Fitting a helical minibinder to phospholipase A2

The surface this binder covers on phospholipase A2 is part helix and part loop, with exposed aromatic and aliphatic side chains set among polar groups and glycines. The binder, a 74-residue miniprotein, lies against it mainly through its first and third helices.

Target sequence: MKGLLTLAWFLAYSVPAVPGGLLELKSMIEKVTGKDALMSYGFYGCYCGWGGRGIPMDGTDWCCWMHDHCYGKLEKEGCNIRSQSYTYRVTRGLVICEIGSLCPMQLCSCDQKLAYCLKRNLRSYNPHYQYFPNIFCG

Starting binder: DESEEKKKALKHARRQLKFFIEEATIEGNPEEAAEFKEMLEILEEVMASGDEEAADELLLYFFYFHQFRLSHLQ

Predicted starting complex, target first:
Amino acid sequence: MKGLLTLAWFLAYSVPAVPGGLLELKSMIEKVTGKDALMSYGFYGCYCGWGGRGIPMDGTDWCCWMHDHCYGKLEKEGCNIRSQSYTYRVTRGLVICEIGSLCPMQLCSCDQKLAYCLKRNLRSYNPHYQYFPNIFCG
Amino acid sequence: DESEEKKKALKHARRQLKFFIEEATIEGNPEEAAEFKEMLEILEEVMASGDEEAADELLLYFFYFHQFRLSHLQ
Repeated sequence: MKGLLTLAWFLAYSVPAVPGGLLELKSMIEKVTGKDALMSYGFYGCYCGWGGRGIPMDGTDWCCWMHDHCYGKLEKEGCNIRSQSYTYRVTRGLVICEIGSLCPMQLCSCDQKLAYCLKRNLRSYNPHYQYFPNIFCG
Repeated sequence: DESEEKKKALKHARRQLKFFIEEATIEGNPEEAAEFKEMLEILEEVMASGDEEAADELLLYFFYFHQFRLSHLQ
């Protein structure tokens, strides 16, 4: 029963078991920041993960605001950000997006900017915002 | 521990979905409200089952899916 409902949900939204690009984003954040991406940033503040309204709570939240808008720009330009994967590597603390088609490169660039921004804001990371109720946004 | 952190995340996601359903309903967006209701039903079933693998998959999809819901700021 549960497997059928889960499958119906995924099929209804045309999302495979693991959407393209998400594993790359998660991996990149974790390699750059040292934090678990999903638990640390999946529900953070007003813009990390679930957000989309109000004034960002802090520097970490602003990183996510900018990333949301970076993705929005790509989607307007015709990139399928929800299914697009890319290749990248980390060398000596630097994220290297592999050269390729325009959409994978731009998606990787959006994620790269996020990962670096989150790292720059690690000092001010506030655990009180980790599971922030969006009712308090805006 | 990791299992307890996951439970916190699932409980938070449930609370957030209920809020988003109410918000979408008040704003007159029944399609969005229906999407959140479907997500809430699946979440509650996964929480009741205790299936940790299903929970991991669902949290990952919530992270990805919701990251871009408000990218409709076009």

The structures here are computer models, so every effect on binding is a prediction, not a measurement. Each mutant is built from and compared with the reference, the best design up to that point. Substitutions always refer to the binder.

Problem: What does His66Met do in the third helix?

Solution: The mutant comes out level in the prediction and is not kept. Histidine touches the target's Gly49 and Trp50, while methionine holds only Trp50. Either side chain seems an acceptable neighbor for that indole ring.

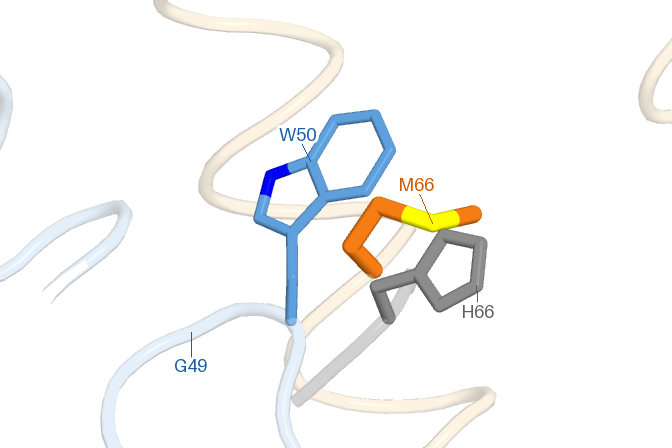
His66Met beside target Gly49 and Trp50, with the old side chain gray, the new one orange and target residues blue. Only one of the repeated predictions is pictured each time, with dashes for its possible hydrogen bonds; the text counts only contacts that most of the models share.

Problem: How does the neighboring substitution Gln67Ser fare?

Solution: The prediction hardly moves, and glutamine stays. The shorter serine gives up a hydrogen bond to the target's His67, and the binder shifts, also losing the bond from its Ser71 to target Glu75. Neither bond appears essential.

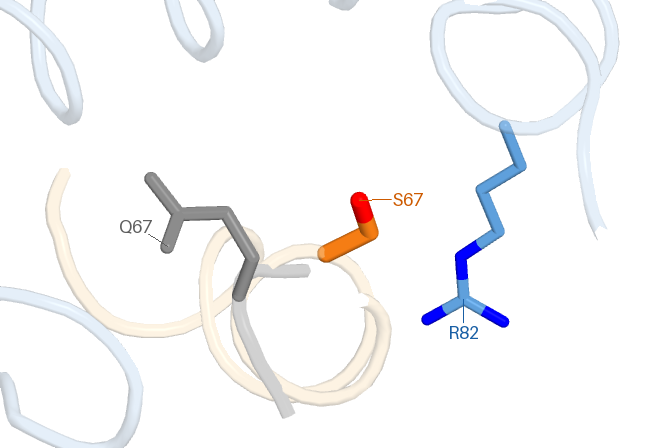
Gln67Ser near target Arg82, with the old binder laid onto the new pose.

Problem: What happens with Phe68Ile, at the end of the third helix?

Solution: It ties with the reference and is set aside. The phenyl ring rests against target Tyr71, Ile81 and Arg82, whereas isoleucine reaches only Arg82. The contacts do not explain why that loss is tolerated.

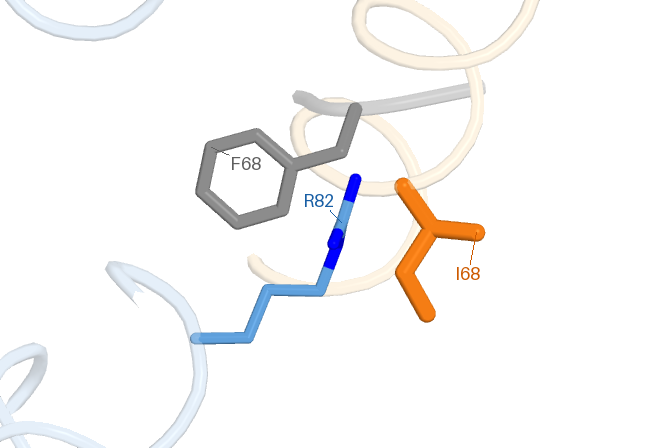
Phe68Ile near target Arg82, with the old binder laid onto the new pose.

Problem: Does Ser49Ala, in the second helix, make a difference?

Solution: Very little in the prediction, so serine remains. Alanine generally suits a helix, but neither residue has a lasting contact with the target here.

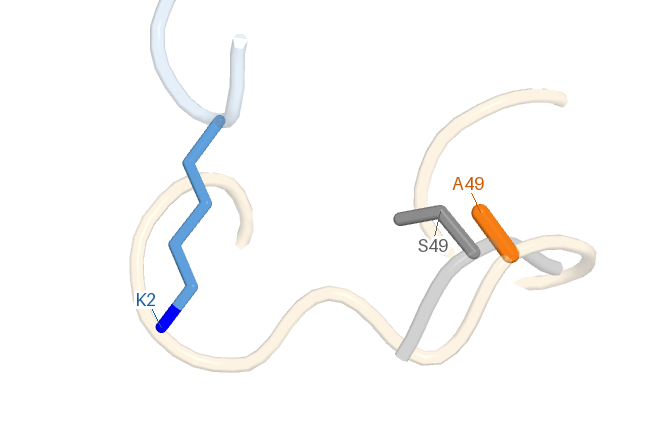
Ser49Ala with the target's Lys2.

Problem: What comes of Leu70Ile, in the binder's tail?

Solution: This mutant finishes even and is dropped. Leucine touches target Gly52; in a shifted pose, isoleucine meets Asp68 and Tyr71 instead, and binder Ser71 lets go of target Glu75. The gains and losses may cancel.

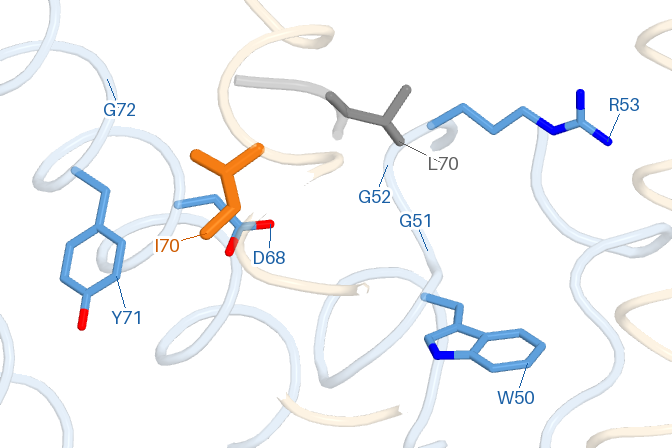
Leu70Ile among target Gly52, Asp68, Tyr71 and their neighbors.

Problem: How does Phe63Met, midway along the third helix, compare?

Solution: Predicted binding is about the same, and the reference stands. Methionine keeps target Leu22 and Leu38 but loses Leu25 and Gly42. As the pose shifts, binder Tyr64 also leaves target Arg82. A flexible, greasy side chain seems adequate for this leucine-rich patch.

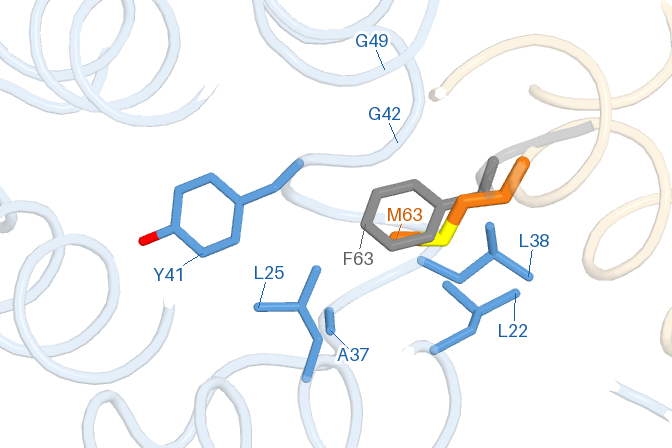
Phe63Met with target residues including Leu22, Leu25, Leu38 and Gly42.

Problem: And Leu59Met, a turn earlier?

Solution: The result is a draw, so leucine stays. The longer methionine retains target Phe43 and adds Met39, but the extra hydrophobic contact brings no predicted benefit.

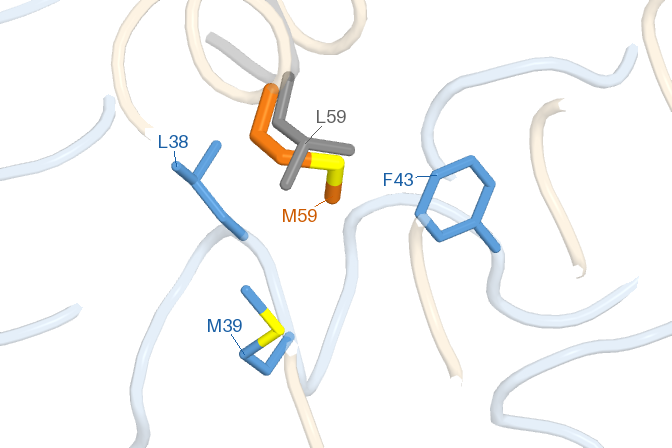
Leu59Met beside target Leu38, Met39 and Phe43.

Problem: What is the joint effect of Phe20His and Glu23Gln in the first helix and Glu38Leu in the second?

Solution: Together they come out level and are not adopted. His20 stays on target Trp50 but loses Asn134. The salt bridge from Glu23 to target Arg53 becomes a hydrogen bond from neutral glutamine. Glu38 only grazes target Trp9 and Tyr13, and leucine finds no stable partner. The individual effects cannot be separated.

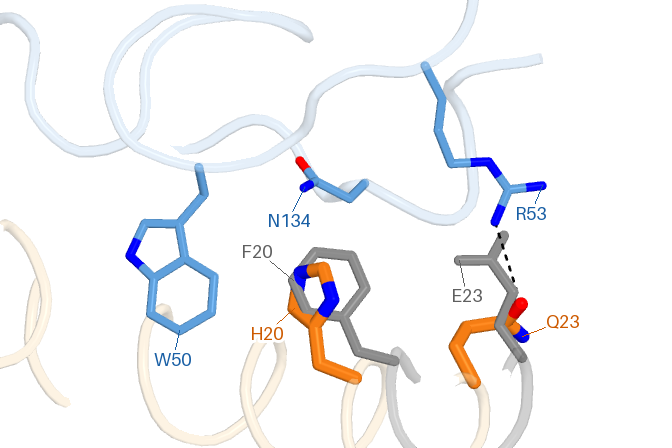
Phe20His and Glu23Gln with target Trp50, Arg53 and Asn134.

Problem: How do Phe20Tyr, Ile42Gln and Phe63Trp, spread across the helices, fare together?

Solution: The mutant comes out ahead in the prediction and becomes the reference. Tyr20 still lies on target Trp50 and, with a hydroxyl that phenylalanine lacks, now hydrogen bonds to the Trp50 backbone and to Asn134. In a shifted pose, the broader Trp63 keeps target Leu22 and Leu38 while trading Leu25 and Gly42 for Lys26 and Ala37. Gln42 abandons isoleucine's contact with target Trp9. The new bonds and larger ring are plausible contributors, but no single substitution can take the credit.

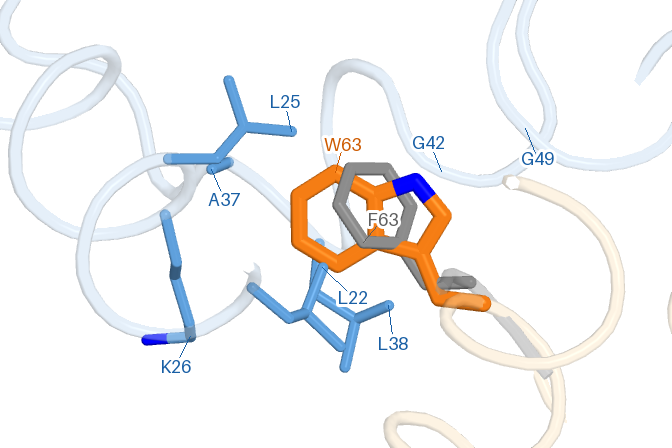
Phe63Trp with target residues including Leu22, Lys26, Ala37 and Leu38.

Problem: What about Ala13Ile, Glu38Met and Leu59Tyr, again one in each helix?

Solution: This combination falls behind and is discarded. Its modeled placement is too uncertain to read new contacts from. In the reference, Ala13 skims target Phe43 and Trp50, Leu59 rests on Phe43, and Glu38 brushes Leu11. Enlarging both neighbors of Phe43 may crowd it, though that is a guess.

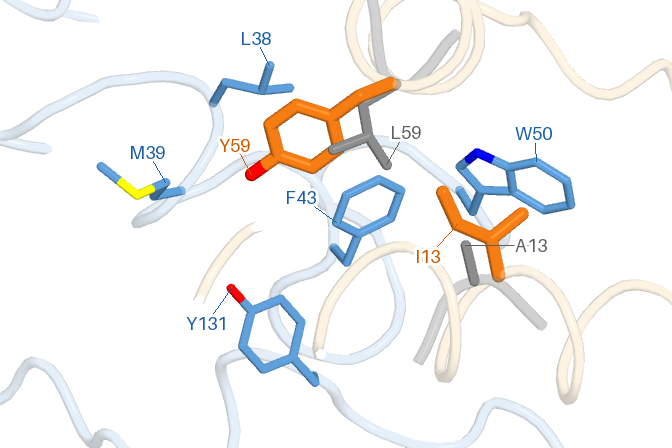
Leu59Tyr and Ala13Ile near target Met39, Phe43, Trp50 and their neighbors.

Problem: What does Ala13Ser do by itself?

Solution: The prediction puts it ahead, and it is carried forward. Like alanine, serine makes only glancing contact with target Phe43 and Trp50, so its own contacts do not explain the gain. The binder resettles: its Arg15 meets target Pro133 and its Leu60 meets Leu22, while its Glu5 and Ala9 lose packing against target Tyr131.

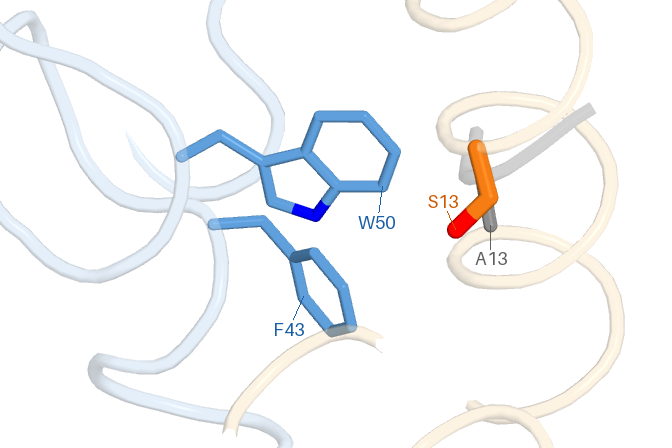
Ala13Ser with target Phe43 and Trp50.

Problem: How does the third helix respond to Tyr61Ala, Tyr64Trp and His66Leu?

Solution: There is no clear predicted change, and none is kept. Ala61 loses tyrosine's contact with target Phe10. Trp64 keeps target Pro19 and Leu22, spreads onto Val18 and Arg82, and hydrogen bonds to the backbone of Pro19 in place of Arg82. Leu66 touches target Trp50 as histidine does. Opposing effects could be hidden in the total.

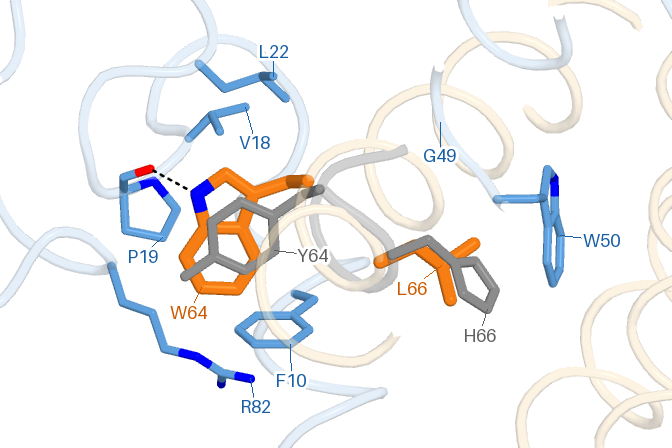
Tyr64Trp and His66Leu with target residues including Val18, Pro19, Leu22, Trp50 and Arg82.

Problem: What does adding a hydroxyl through Phe68Tyr do?

Solution: The mutant runs even with the reference, which is retained. Phenylalanine contacts target Tyr71, Ile81 and Arg82, and its backbone hydrogen bonds to Arg82. Tyrosine keeps only the Arg82 packing, with no evident cost in this design.

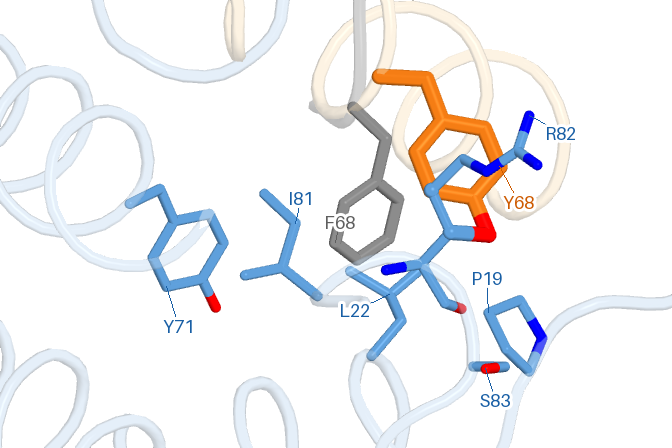
Phe68Tyr with target Tyr71, Ile81, Arg82 and surrounding residues.

Problem: How does His72Lys, in the tail, turn out?

Solution: Lysine comes out ahead in the prediction, giving a new reference. Histidine touches target Gly52 and hydrogen bonds to Asp68. Lysine forms a salt bridge with Asp68 and hydrogen bonds to the backbone of target Tyr47, Gly49 and Trp50. A positive amine on a long, flexible arm suits an acid ringed by backbone carbonyls, which probably explains the gain. The pose adjusts too, with binder Arg69 bonding to the backbone of target Gly51, and binder Ser13 settling on Trp50.

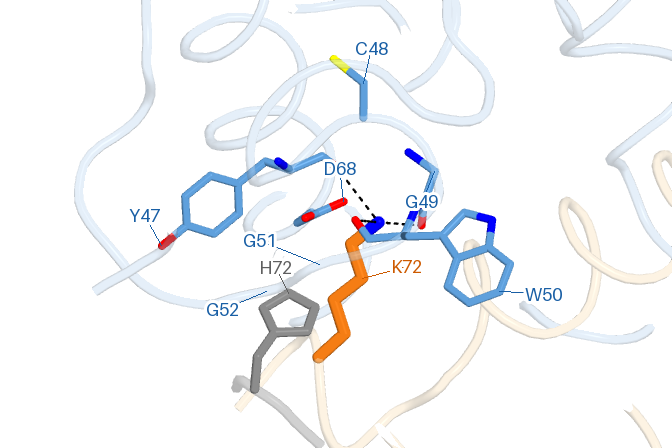
His72Lys with the target's Tyr47 to Gly52 loop and Asp68.

Problem: What follows from Lys72Pro at the same position?

Solution: Proline comes out behind, so lysine stays. The salt bridge to target Asp68 and the bonds to the loop backbone vanish, as does binder Arg69's bond to target Gly51. Proline has neither charge nor a hydrogen bond donor, which supports the idea that the amine matters.

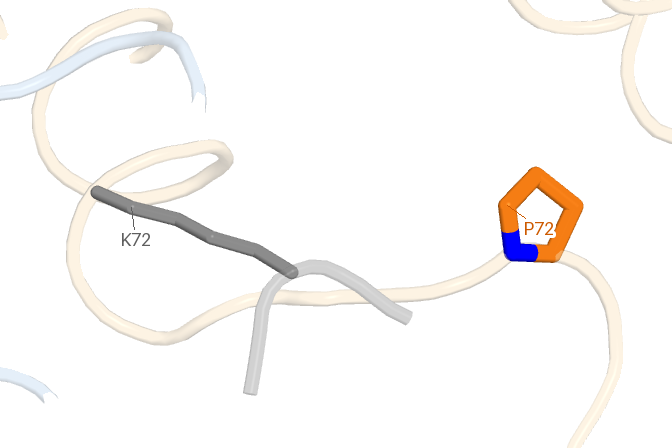
Lys72Pro, with the old binder laid onto the new pose and no target residue near enough to draw.

Problem: What do His12Gln, Gln42Phe and Phe65Leu, in the first, second and third helices, do together?

Solution: The mutant lands far behind in the prediction and is rejected. Gln12 keeps target Phe43 and Tyr131 but stops packing against Phe132, and its hydrogen bond moves from the Tyr131 backbone to that of Phe132. Phe42 touches target Thr6, where glutamine only skims Ala12 and Tyr13. Position 65 has no lasting target contact either way. The pose shifts, and binder Gln16 and Phe19 lose their hold on target Asn134. That disruption may account for the drop, but it cannot be pinned on one substitution.

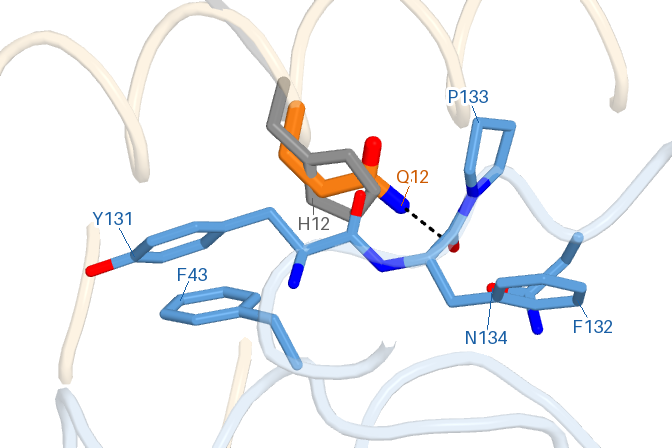
His12Gln with target Phe43 and Tyr131 to Asn134.

Problem: Does reversing a charge in the second helix, with Glu41Arg, matter?

Solution: The prediction is essentially unchanged, and glutamate remains. Neither side chain engages the target, which likely explains the indifference.

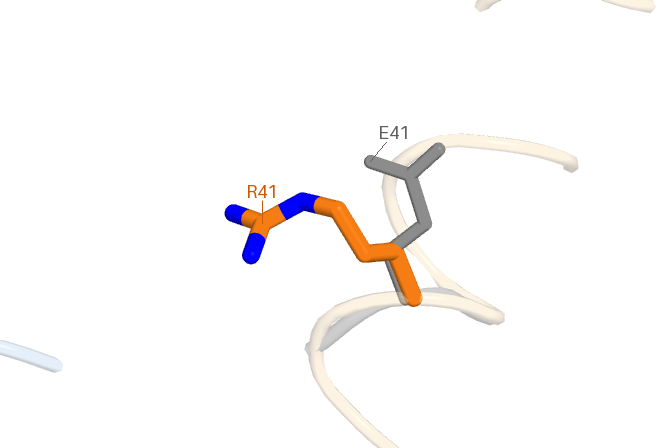
Glu41Arg, with no target residue near enough to draw.

Problem: How does His66Met fare in the current reference?

Solution: This time it comes out ahead and is kept. Both residues touch target Trp50, but with methionine present, binder Trp63 reaches target Gly49 and binder Gln16 bonds to the Phe132 backbone. Since the same substitution is neutral in the starting design, its benefit seems to depend on the surrounding residues and pose.

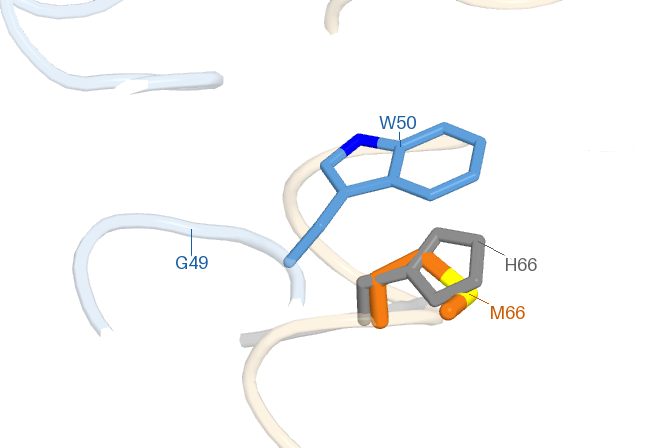
His66Met beside target Gly49 and Trp50.

Problem: And Phe68Tyr in the current reference?

Solution: Here the prediction places it behind, and phenylalanine stays. The phenyl ring now contacts target Leu22 as well as Tyr71, Ile81 and Arg82. Tyrosine keeps only the Arg82 packing, and binder Glu27 loses a salt bridge to target Arg53. Given the earlier ties with isoleucine and tyrosine, this position may matter more now that the ring is more fully engaged.

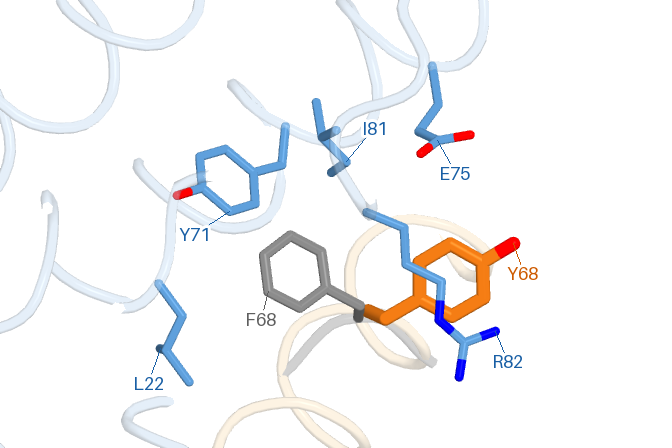
Phe68Tyr with target Leu22, Tyr71, Glu75, Ile81 and Arg82.

The best design overall carries Ala13Ser, Phe20Tyr, Ile42Gln, Phe63Trp, His66Met and His72Lys. It comes out far ahead of the start in the prediction, with a confidently modeled interface.

Final binder: DESEEKKKALKHSRRQLKFYIEEATIEGNPEEAAEFKEMLEQLEEVMASGDEEAADELLLYFWYFMQFRLSKLQ

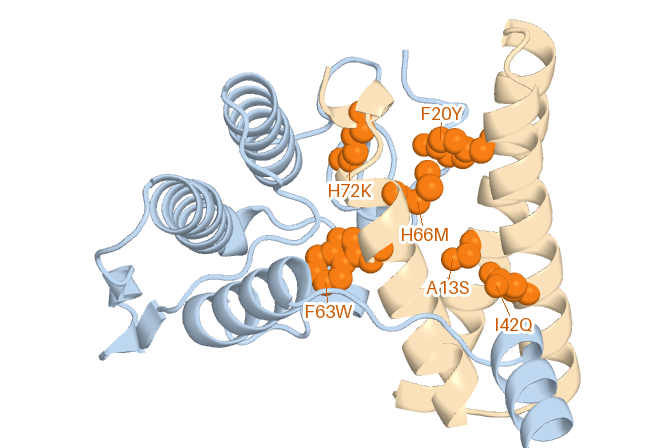
The final complex, with the target pale blue, the binder pale orange and side chains that differ from the start shown as orange spheres.

So what does this target want? The predictions favor surrounding its Trp50 with binder Leu17, Tyr20, Phe62 and Met66, with a small serine at position 13. Along the first helix, His12 meets the target's aromatic Phe43, Tyr131 and Phe132, Gln16 and Tyr20 hydrogen bond to target Asn134, and the acidic Glu23 and Glu27 pair with target Arg53.

On the third helix, the models favor large hydrophobic side chains, with Leu60, Trp63, Tyr64 and Phe68 gathered around target Leu22, although Trp63, like Tyr20, is supported only as part of a combination. The clearest single preference is lysine at binder position 72, placing a positive charge between target Asp68 and the backbone of the glycine-rich loop.

The predictions argue against proline at 72, tyrosine at 68 in the finished interface, and the combinations that enlarge positions 13 and 59 or replace His12 and loosen the hold on target Asn134. Substitutions at binder positions 41 and 49, which lack lasting target contacts, offer no predicted gain.